# A helical minibinder against ribosomal protein uS4

The starting design was a 76-residue, three-helix minibinder set against bacterial small ribosomal subunit protein uS4. All structures and binding changes here came from computational assessment of predicted interfaces, not from measurement.

Target sequence: MNPKNKIPRFKLQRRLMVELPGLGKAGALDRKPYPPGQHGQRRIKYSEHRLQLEEKQKIRIHYGLREEQLIRLVKKAKKSDSRWCHALINSLEKRLDNIIFRGGFAQSIASANQLISHGKILINGKKVTIRSYTVKQRDLVSLKASALQNQAYLFAKHSPRLPLPDWLTKTESDTEATLRINAEPAFDAVPFALDESLVTSYYSKT

Starting design: QDYTEEELDRLENLIVLSEMVIRQPNPKVSPELRGDLREFAEFIKAFVASGQAPKVPDITAEEMEQLAEMIERLLQ

Structure prediction before any mutation:
Amino acid sequence: MNPKNKIPRFKLQRRLMVELPGLGKAGALDRKPYPPGQHGQRRIKYSEHRLQLEEKQKIRIHYGLREEQLIRLVKKAKKSDSRWCHALINSLEKRLDNIIFRGGFAQSIASANQLISHGKILINGKKVTIRSYTVKQRDLVSLKASALQNQAYLFAKHSPRLPLPDWLTKTESDTEATLRINAEPAFDAVPFALDESLVTSYYSKT
Amino acid sequence: QDYTEEELDRLENLIVLSEMVIRQPNPKVSPELRGDLREFAEFIKAFVASGQAPKVPDITAEEMEQLAEMIERLLQ
């Protein structure tokens, strides 16, 4: 058995995600792969399939999804809207784990899920432990009072990874931390560069 | 070496994610990440050399070799 054939575990993936814009780290560095005209002396060429793969993987990696989960959401979005990629992004941005992250209660979606799974999040006063719960505009998302001293929350509160999006309303003090959706997140709500046509093409036969 | 479908899916994710990180302008790479990337580049080269690239059909052997070369240039 050759130990060198062992595929790296989640530690490498986590460390890589910290370095990408919008994938658990604040950034606006990569709006597109290359500026027009500035890379004319450097040959970087990808097949169309590779570009589609990369764009789809941004979604999976950012939101912490397995491929089968993403495919189910794509199929659901295709049934509900002919501009299904916008519906897909809308649904992903409304996931409870994402709302906790975008609201600044956690430094990453992974950290947000730890708060959720440990019962620190209430929806309308009731504990919800399902990271994929779809938050609605009528929902009040709150931290349990005991979680206001949680170190992961306090770190995120002091050093937020991203600015609060304009479609979320936050109320935050020493005694309260709540979030409410005030508008439907649009396609451009994603905190990273995303090309709709590449994603649509990747799933064209799904 | 027999890989599970889950392991090959993870490999695909790591290849794409690694390339996205290292092609950024001035990537910030901690000493721990440098070590991990070095090991990953070595894994990729061995994986391709042993003829296993077709196990990840969405990424060509050439693309895997390009990533390994990009990592090596970054770590110089």

Helix 1 laid Leu14, Leu17 and Val21 along a hydrophobic patch including target Leu12, Leu16 and Leu20. Helix 2 covered target Pro8 and Arg15, while helix 3 reached target Arg50. Throughout, residues belong to the binder unless marked as the target's.

## 1. Q24S and D36P

The Q24S, D36P mutant was a poorer predicted binder than the start. Gln24 had hydrogen-bonded to the backbone of target Glu19, and Asp36 had paired with target Arg15. No reliable pose emerged; proline may have both removed that salt bridge and distorted helix 2.

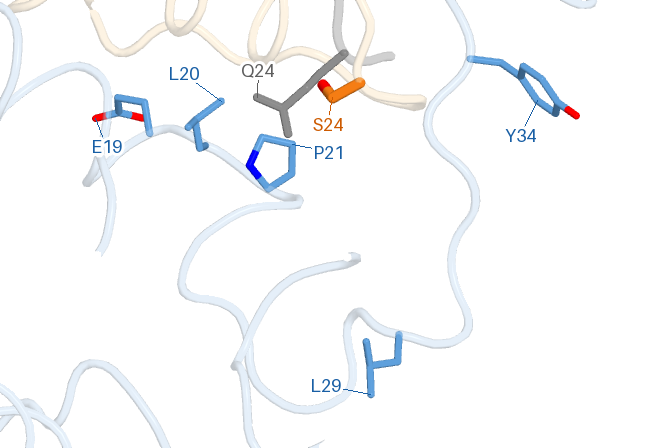
Q24S near target Glu19 and Leu20, with the old side chain gray, the new orange and target residues blue. Only one of the repeated predictions is pictured each time, with dashes for its possible hydrogen bonds; the description keeps to bonds found in a majority of the models.

## 2. L14Y and S18L

Together, L14Y and S18L scored far below the start. In helix 1, Leu14 had nestled against target Pro8, Leu12 and Gln13, while Ser18 grazed target Leu16. The mutant could not be placed confidently, perhaps because larger side chains crowded this face.

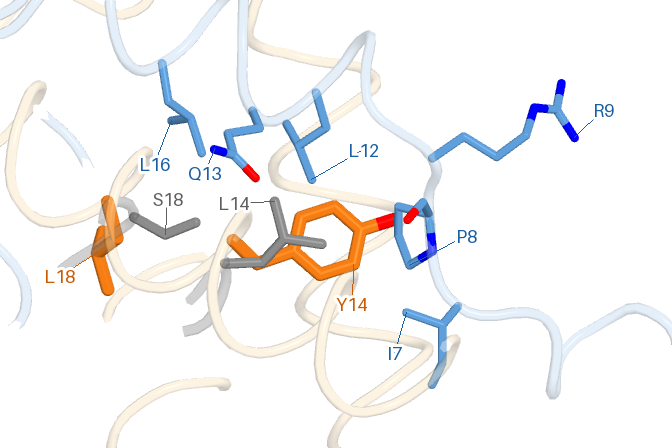
L14Y and S18L overlaid on the earlier pose, beside target Pro8, Leu12 and Leu16.

## 3. V21L and D58W

Combining V21L with D58W gave a better predicted binder, and both were kept. Leu21 retained target Leu20 but lost target Leu16. Loop residue 58 exchanged a hydrogen bond to target His49 for packing across target Arg50, Leu53 and Glu54, whose aliphatic portions plausibly suited a broad indole ring.

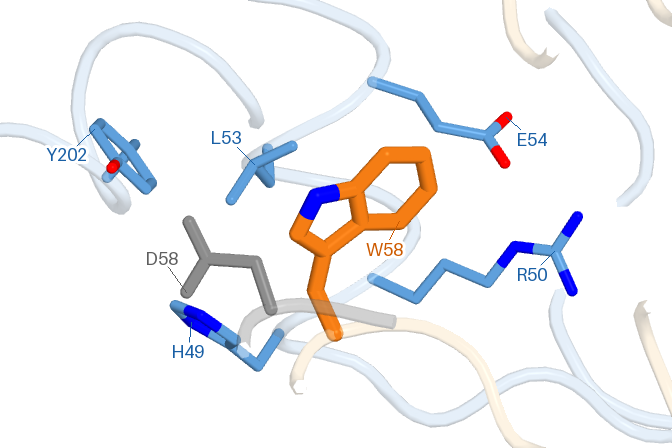
D58W among target His49, Arg50, Leu53 and Glu54.

## 4. L37M and M70D

L37M and M70D were predicted to stabilize the complex and were carried forward. In helix 2, Met37 settled against target Leu16, which leucine had only brushed. In helix 3, Asp70 traded packing against target Arg42 for a salt bridge with target Arg43. Either longer reach or complementary charge could explain the gain.

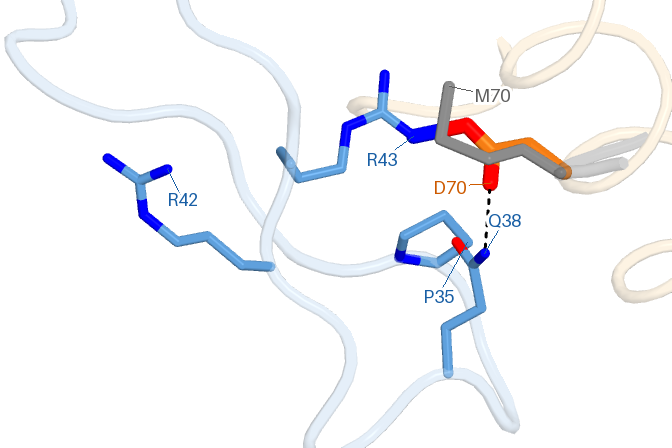
M70D beside target Arg42 and Arg43.

## 5. L11Q and E62Q

The L11Q, E62Q mutant scored far below the best design so far and had no dependable pose. Leu11 had covered target Ile7, and Glu62 had rested against target Ile44. A polar amide at position 11 may have suited its hydrophobic neighbour poorly.

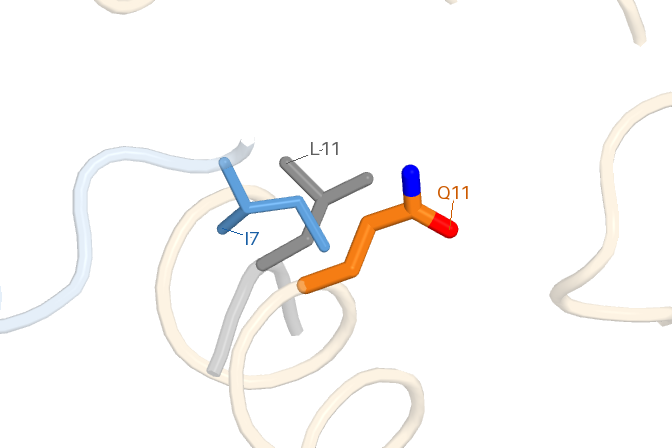
L11Q beside target Ile7.

## 6. E62K

E62K left predicted binding about unchanged and was not adopted. Lysine only skimmed target Ile44, where glutamate had packed, suggesting that neither this helix 3 contact nor its charge mattered much.

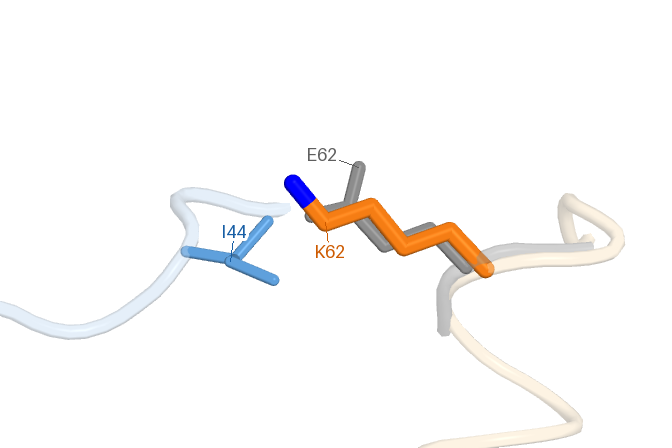
E62K beside target Ile44.

## 7. Q24L and E32A

Q24L with E32A was expected to hurt binding greatly. Loop residue 24 made only glancing contacts before and after. Ala32 kept a backbone hydrogen bond to target Arg15 but lost glutamate's packing there, and Glu62 left target Ile44. These modest changes did not readily explain so large a drop.

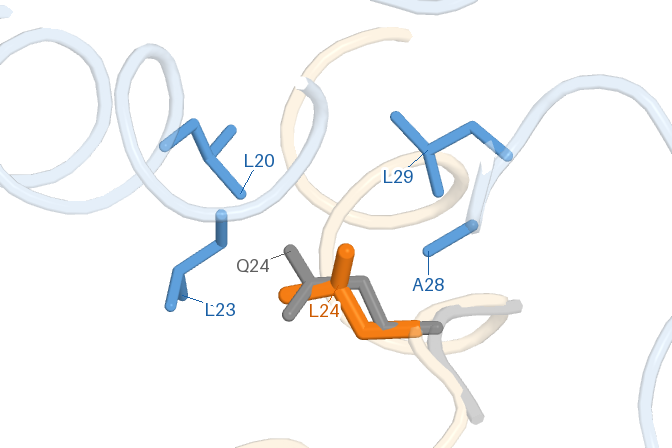
Q24L near target Leu20, Ala28 and Leu29.

## 8. R73H

R73H made a poorer predicted binder. In helix 3, a faint contact with target Gln38 became one with target His39, and Glu62 lost its packing against target Ile44. The contacts offered no clear cause.

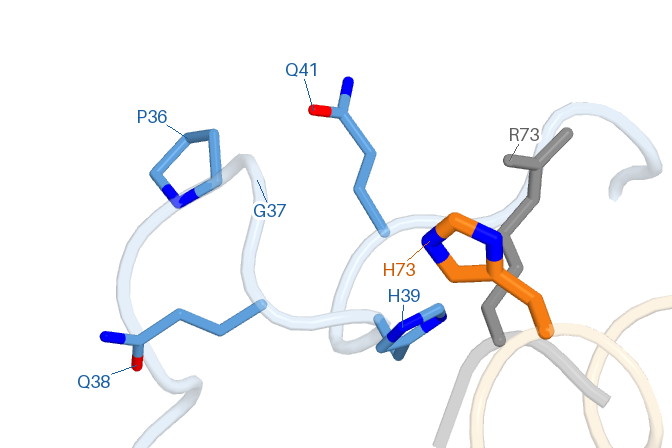
R73H near target Gln38 and His39.

## 9. L11Y and N13Y

L11Y and N13Y were predicted to destabilize the complex severely, leaving its arrangement uncertain. Leu11 had lain against target Ile7, while Asn13 fitted against target Gln13 and Ile61 and hydrogen-bonded to target Gln57. Either site may have lacked room for an aromatic ring.

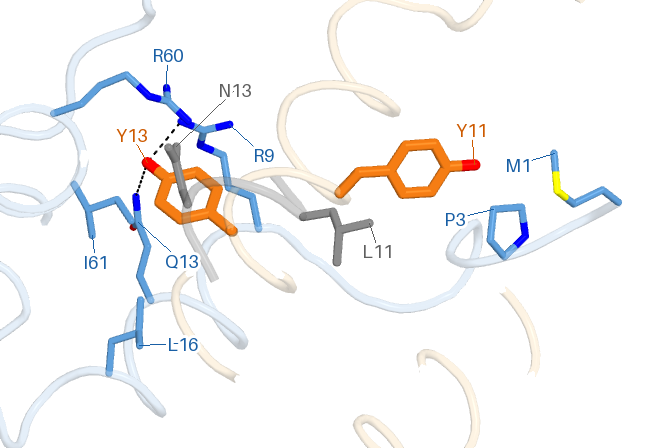
N13Y and L11Y with target Arg9, Gln13, Arg60 and Ile61.

## 10. R23V

R23V scored far below the best design so far. From the end of helix 1, Arg23 had formed a salt bridge with target Glu54 and touched target Pro33, despite nearby positive charges. Valine merely brushed target Pro35 and Pro36, probably lacking the necessary reach and charge.

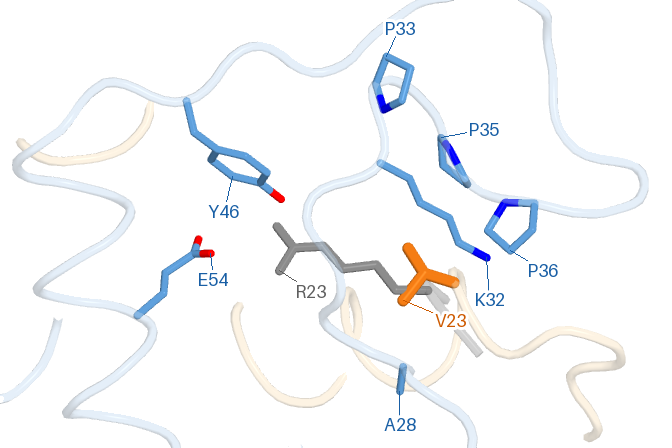
R23V with target Pro33, Pro35, Pro36 and Glu54.

## 11. E7V

Predicted binding held roughly level with E7V, which was not kept. Val7 packed more closely against target Ile7, but Tyr3 lost its hydrogen bond to the backbone of target Asn5, and Phe43 lost its packing there. Gains and losses may have cancelled.

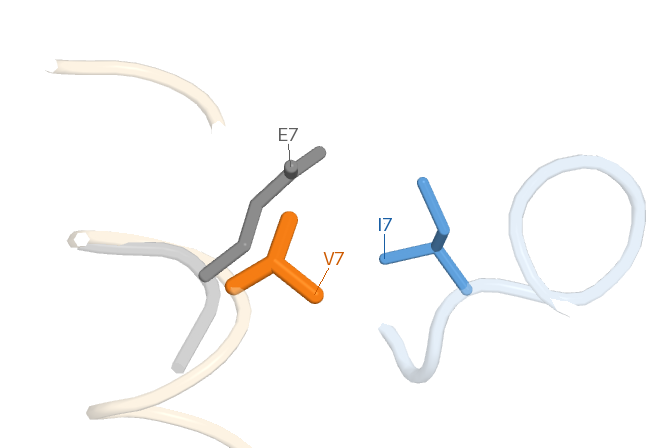
E7V beside target Ile7.

## 12. L14T and I22F

The L14T, I22F mutant was a poorer predicted binder. Thr14 held target Leu12 but gave up target Pro8 and Gln13, while Phe22 remained peripheral, grazing target His39 and Arg42. The smaller, polar threonine may have underfilled leucine's site.

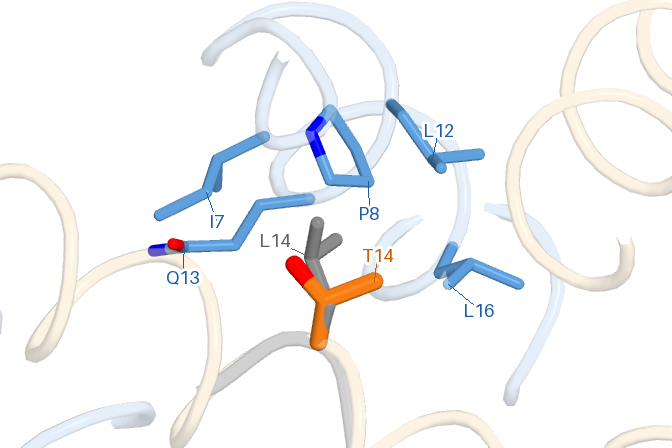
L14T among target Pro8, Leu12 and Gln13.

## 13. N13D

N13D alone was expected to hurt binding badly, and no trustworthy pose resulted. Aspartate resembles asparagine in size but carries a charge and lacks its hydrogen-bond donor. It probably disrupted the bond to target Gln57 or buried charge beside target Ile61.

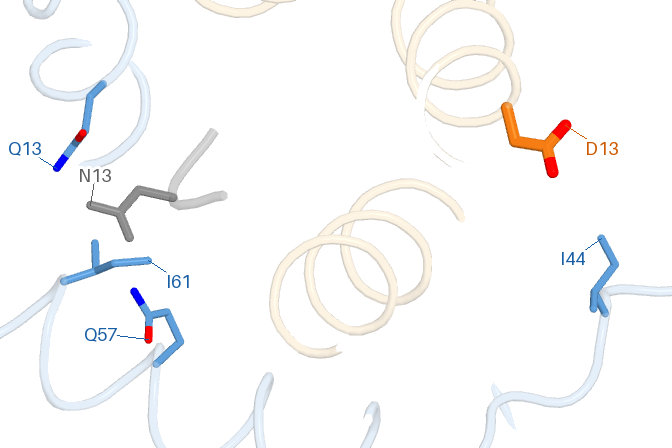
N13D overlaid on the earlier pose, near target Gln13, Gln57 and Ile61.

## 14. L11Y and R23L

Pairing L11Y with R23L gave a far poorer predicted binder whose placement was unresolved. Leucine, like valine earlier, could not reproduce Arg23's salt bridge to target Glu54. Tyrosine may also have fitted badly against target Ile7.

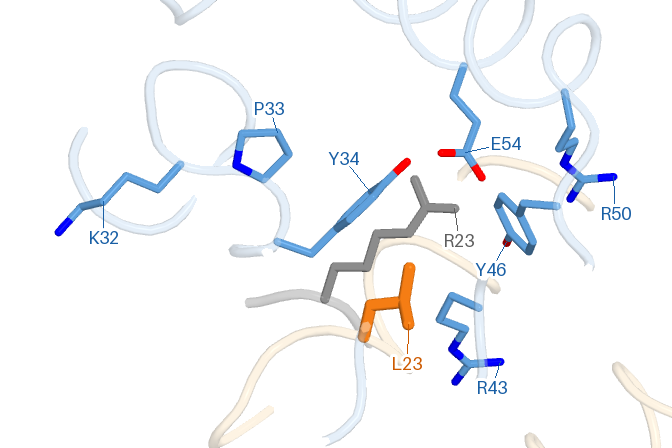
R23L near target Pro33, Arg50 and Glu54.

## 15. E12M

E12M scored far above the best design so far and was retained. Glu12 had made no consistent target contact, whereas Met12 reached from helix 1 to target Leu53 and Gln57. Its flexible, nonpolar chain probably extended the buried surface. Val16 also gained packing against target Glu54, as did Gln24 against target Leu20.

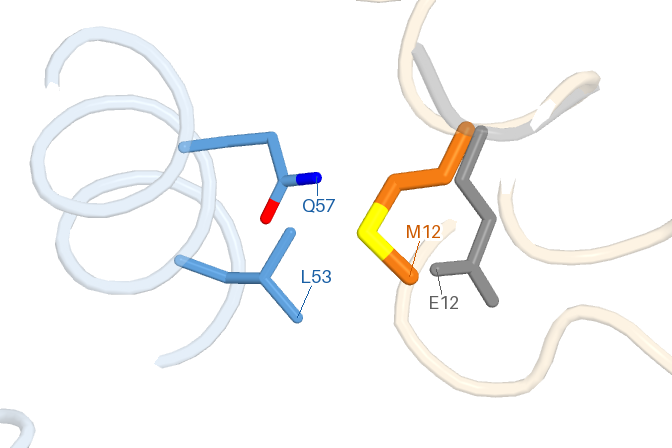
E12M beside target Leu53 and Gln57.

## 16. L8F and Q24N

L8F plus Q24N was predicted to destabilize the complex. Position 8 only grazed target Ile7 with either side chain. The shorter Asn24 loosened its contact with target Leu20, a possible cause, although Glu19 gained a hydrogen bond to target Tyr46.

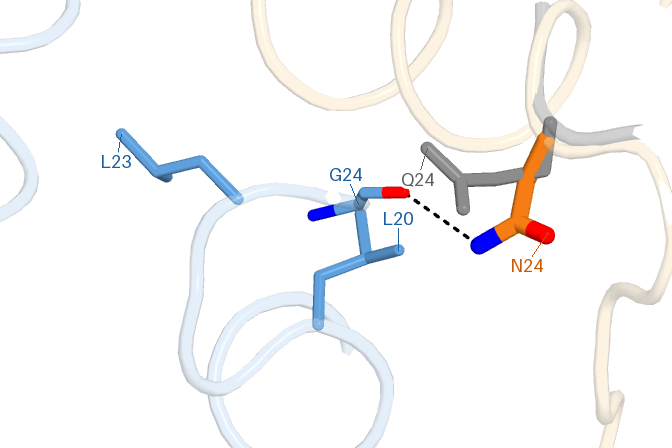
Q24N near target Leu20, Leu23 and Gly24.

## 17. E19Y

E19Y produced a far poorer predicted binder. In helix 1, Glu19 had formed a salt bridge with target Arg50. Tyrosine hydrogen-bonded to that arginine and lay against it, while Ile59 lost contact with it. Neutral contacts apparently could not replace the charge pair.

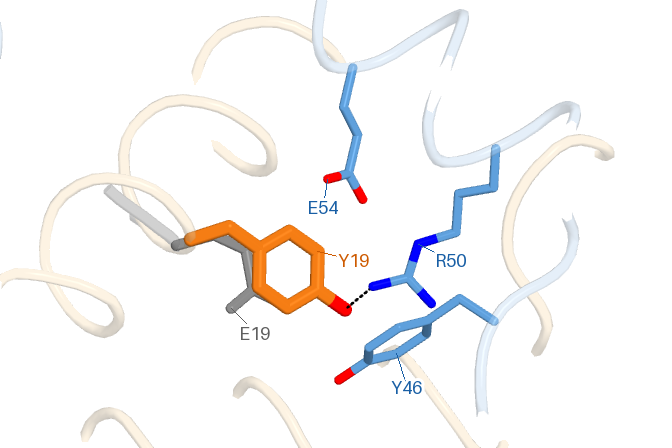
E19Y among target Tyr46, Arg50 and Glu54.

## 18. E19F and L21F

E19F with L21F scored far below the best design so far. Phe19 forfeited the salt bridge to target Arg50 and scarcely reached target Glu54. Phe21 kept target Leu16 but exchanged target Leu20 for target Glu19. The lost charge pair was again a likely contributor.

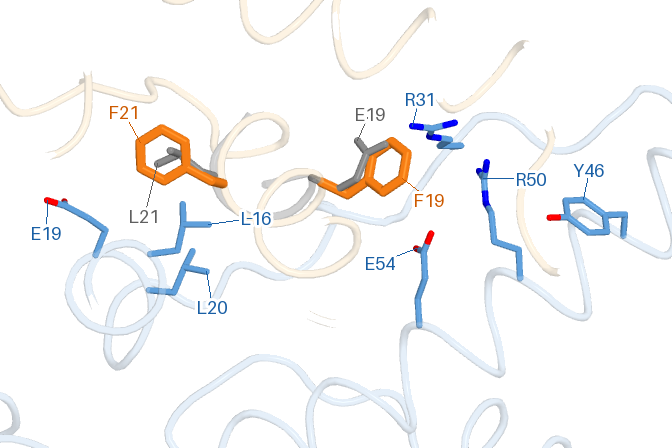
L21F and E19F with target Leu16, Glu19, Leu20 and Arg50.

## The final design and what uS4 wants

The best design overall was mutant 15, carrying E12M, V21L, L37M, D58W and M70D. It was a far better predicted binder than the start, with a confidently modelled interface.

Final design: QDYTEEELDRLMNLIVLSEMLIRQPNPKVSPELRGDMREFAEFIKAFVASGQAPKVPWITAEEMEQLAEDIERLLQ

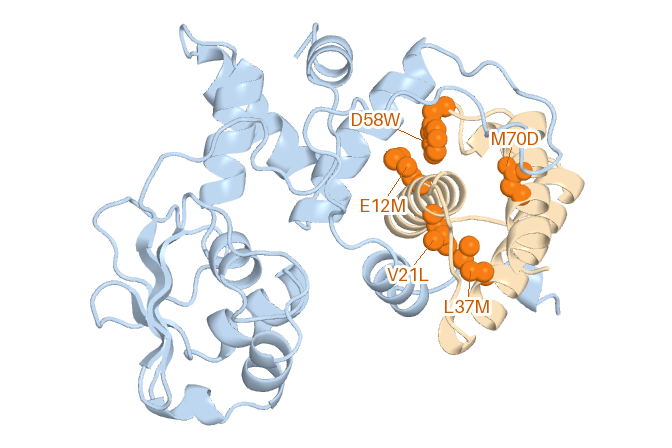
The whole final complex, with the target pale blue, the binder pale orange and side chains differing from the start as orange spheres.

The predictions favor an interface carried by helix 1. Its aliphatic side chains at 11, 14, 17 and 21 cover target Ile7, Leu12, Leu16 and Leu20, supported by Leu33, Met37, Phe40 and Phe43 from helix 2. They also favor nonpolar cover for target Leu53, most clearly from Met12. Leu21, Trp58, Met37 and Asp70 arrived in pairs, so their individual contributions remain uncertain.

The preferred polar partners are specific: a neutral amide at 13 for target Gln57, an acid at 19 for target Arg50, and a long basic side chain at 23 for target Glu54. The predictions argue against charging position 13 or neutralizing 19 or 23. More tentatively, from paired replacements, they disfavor polar or bulky aromatic residues at 11 and 14, and proline within helix 2.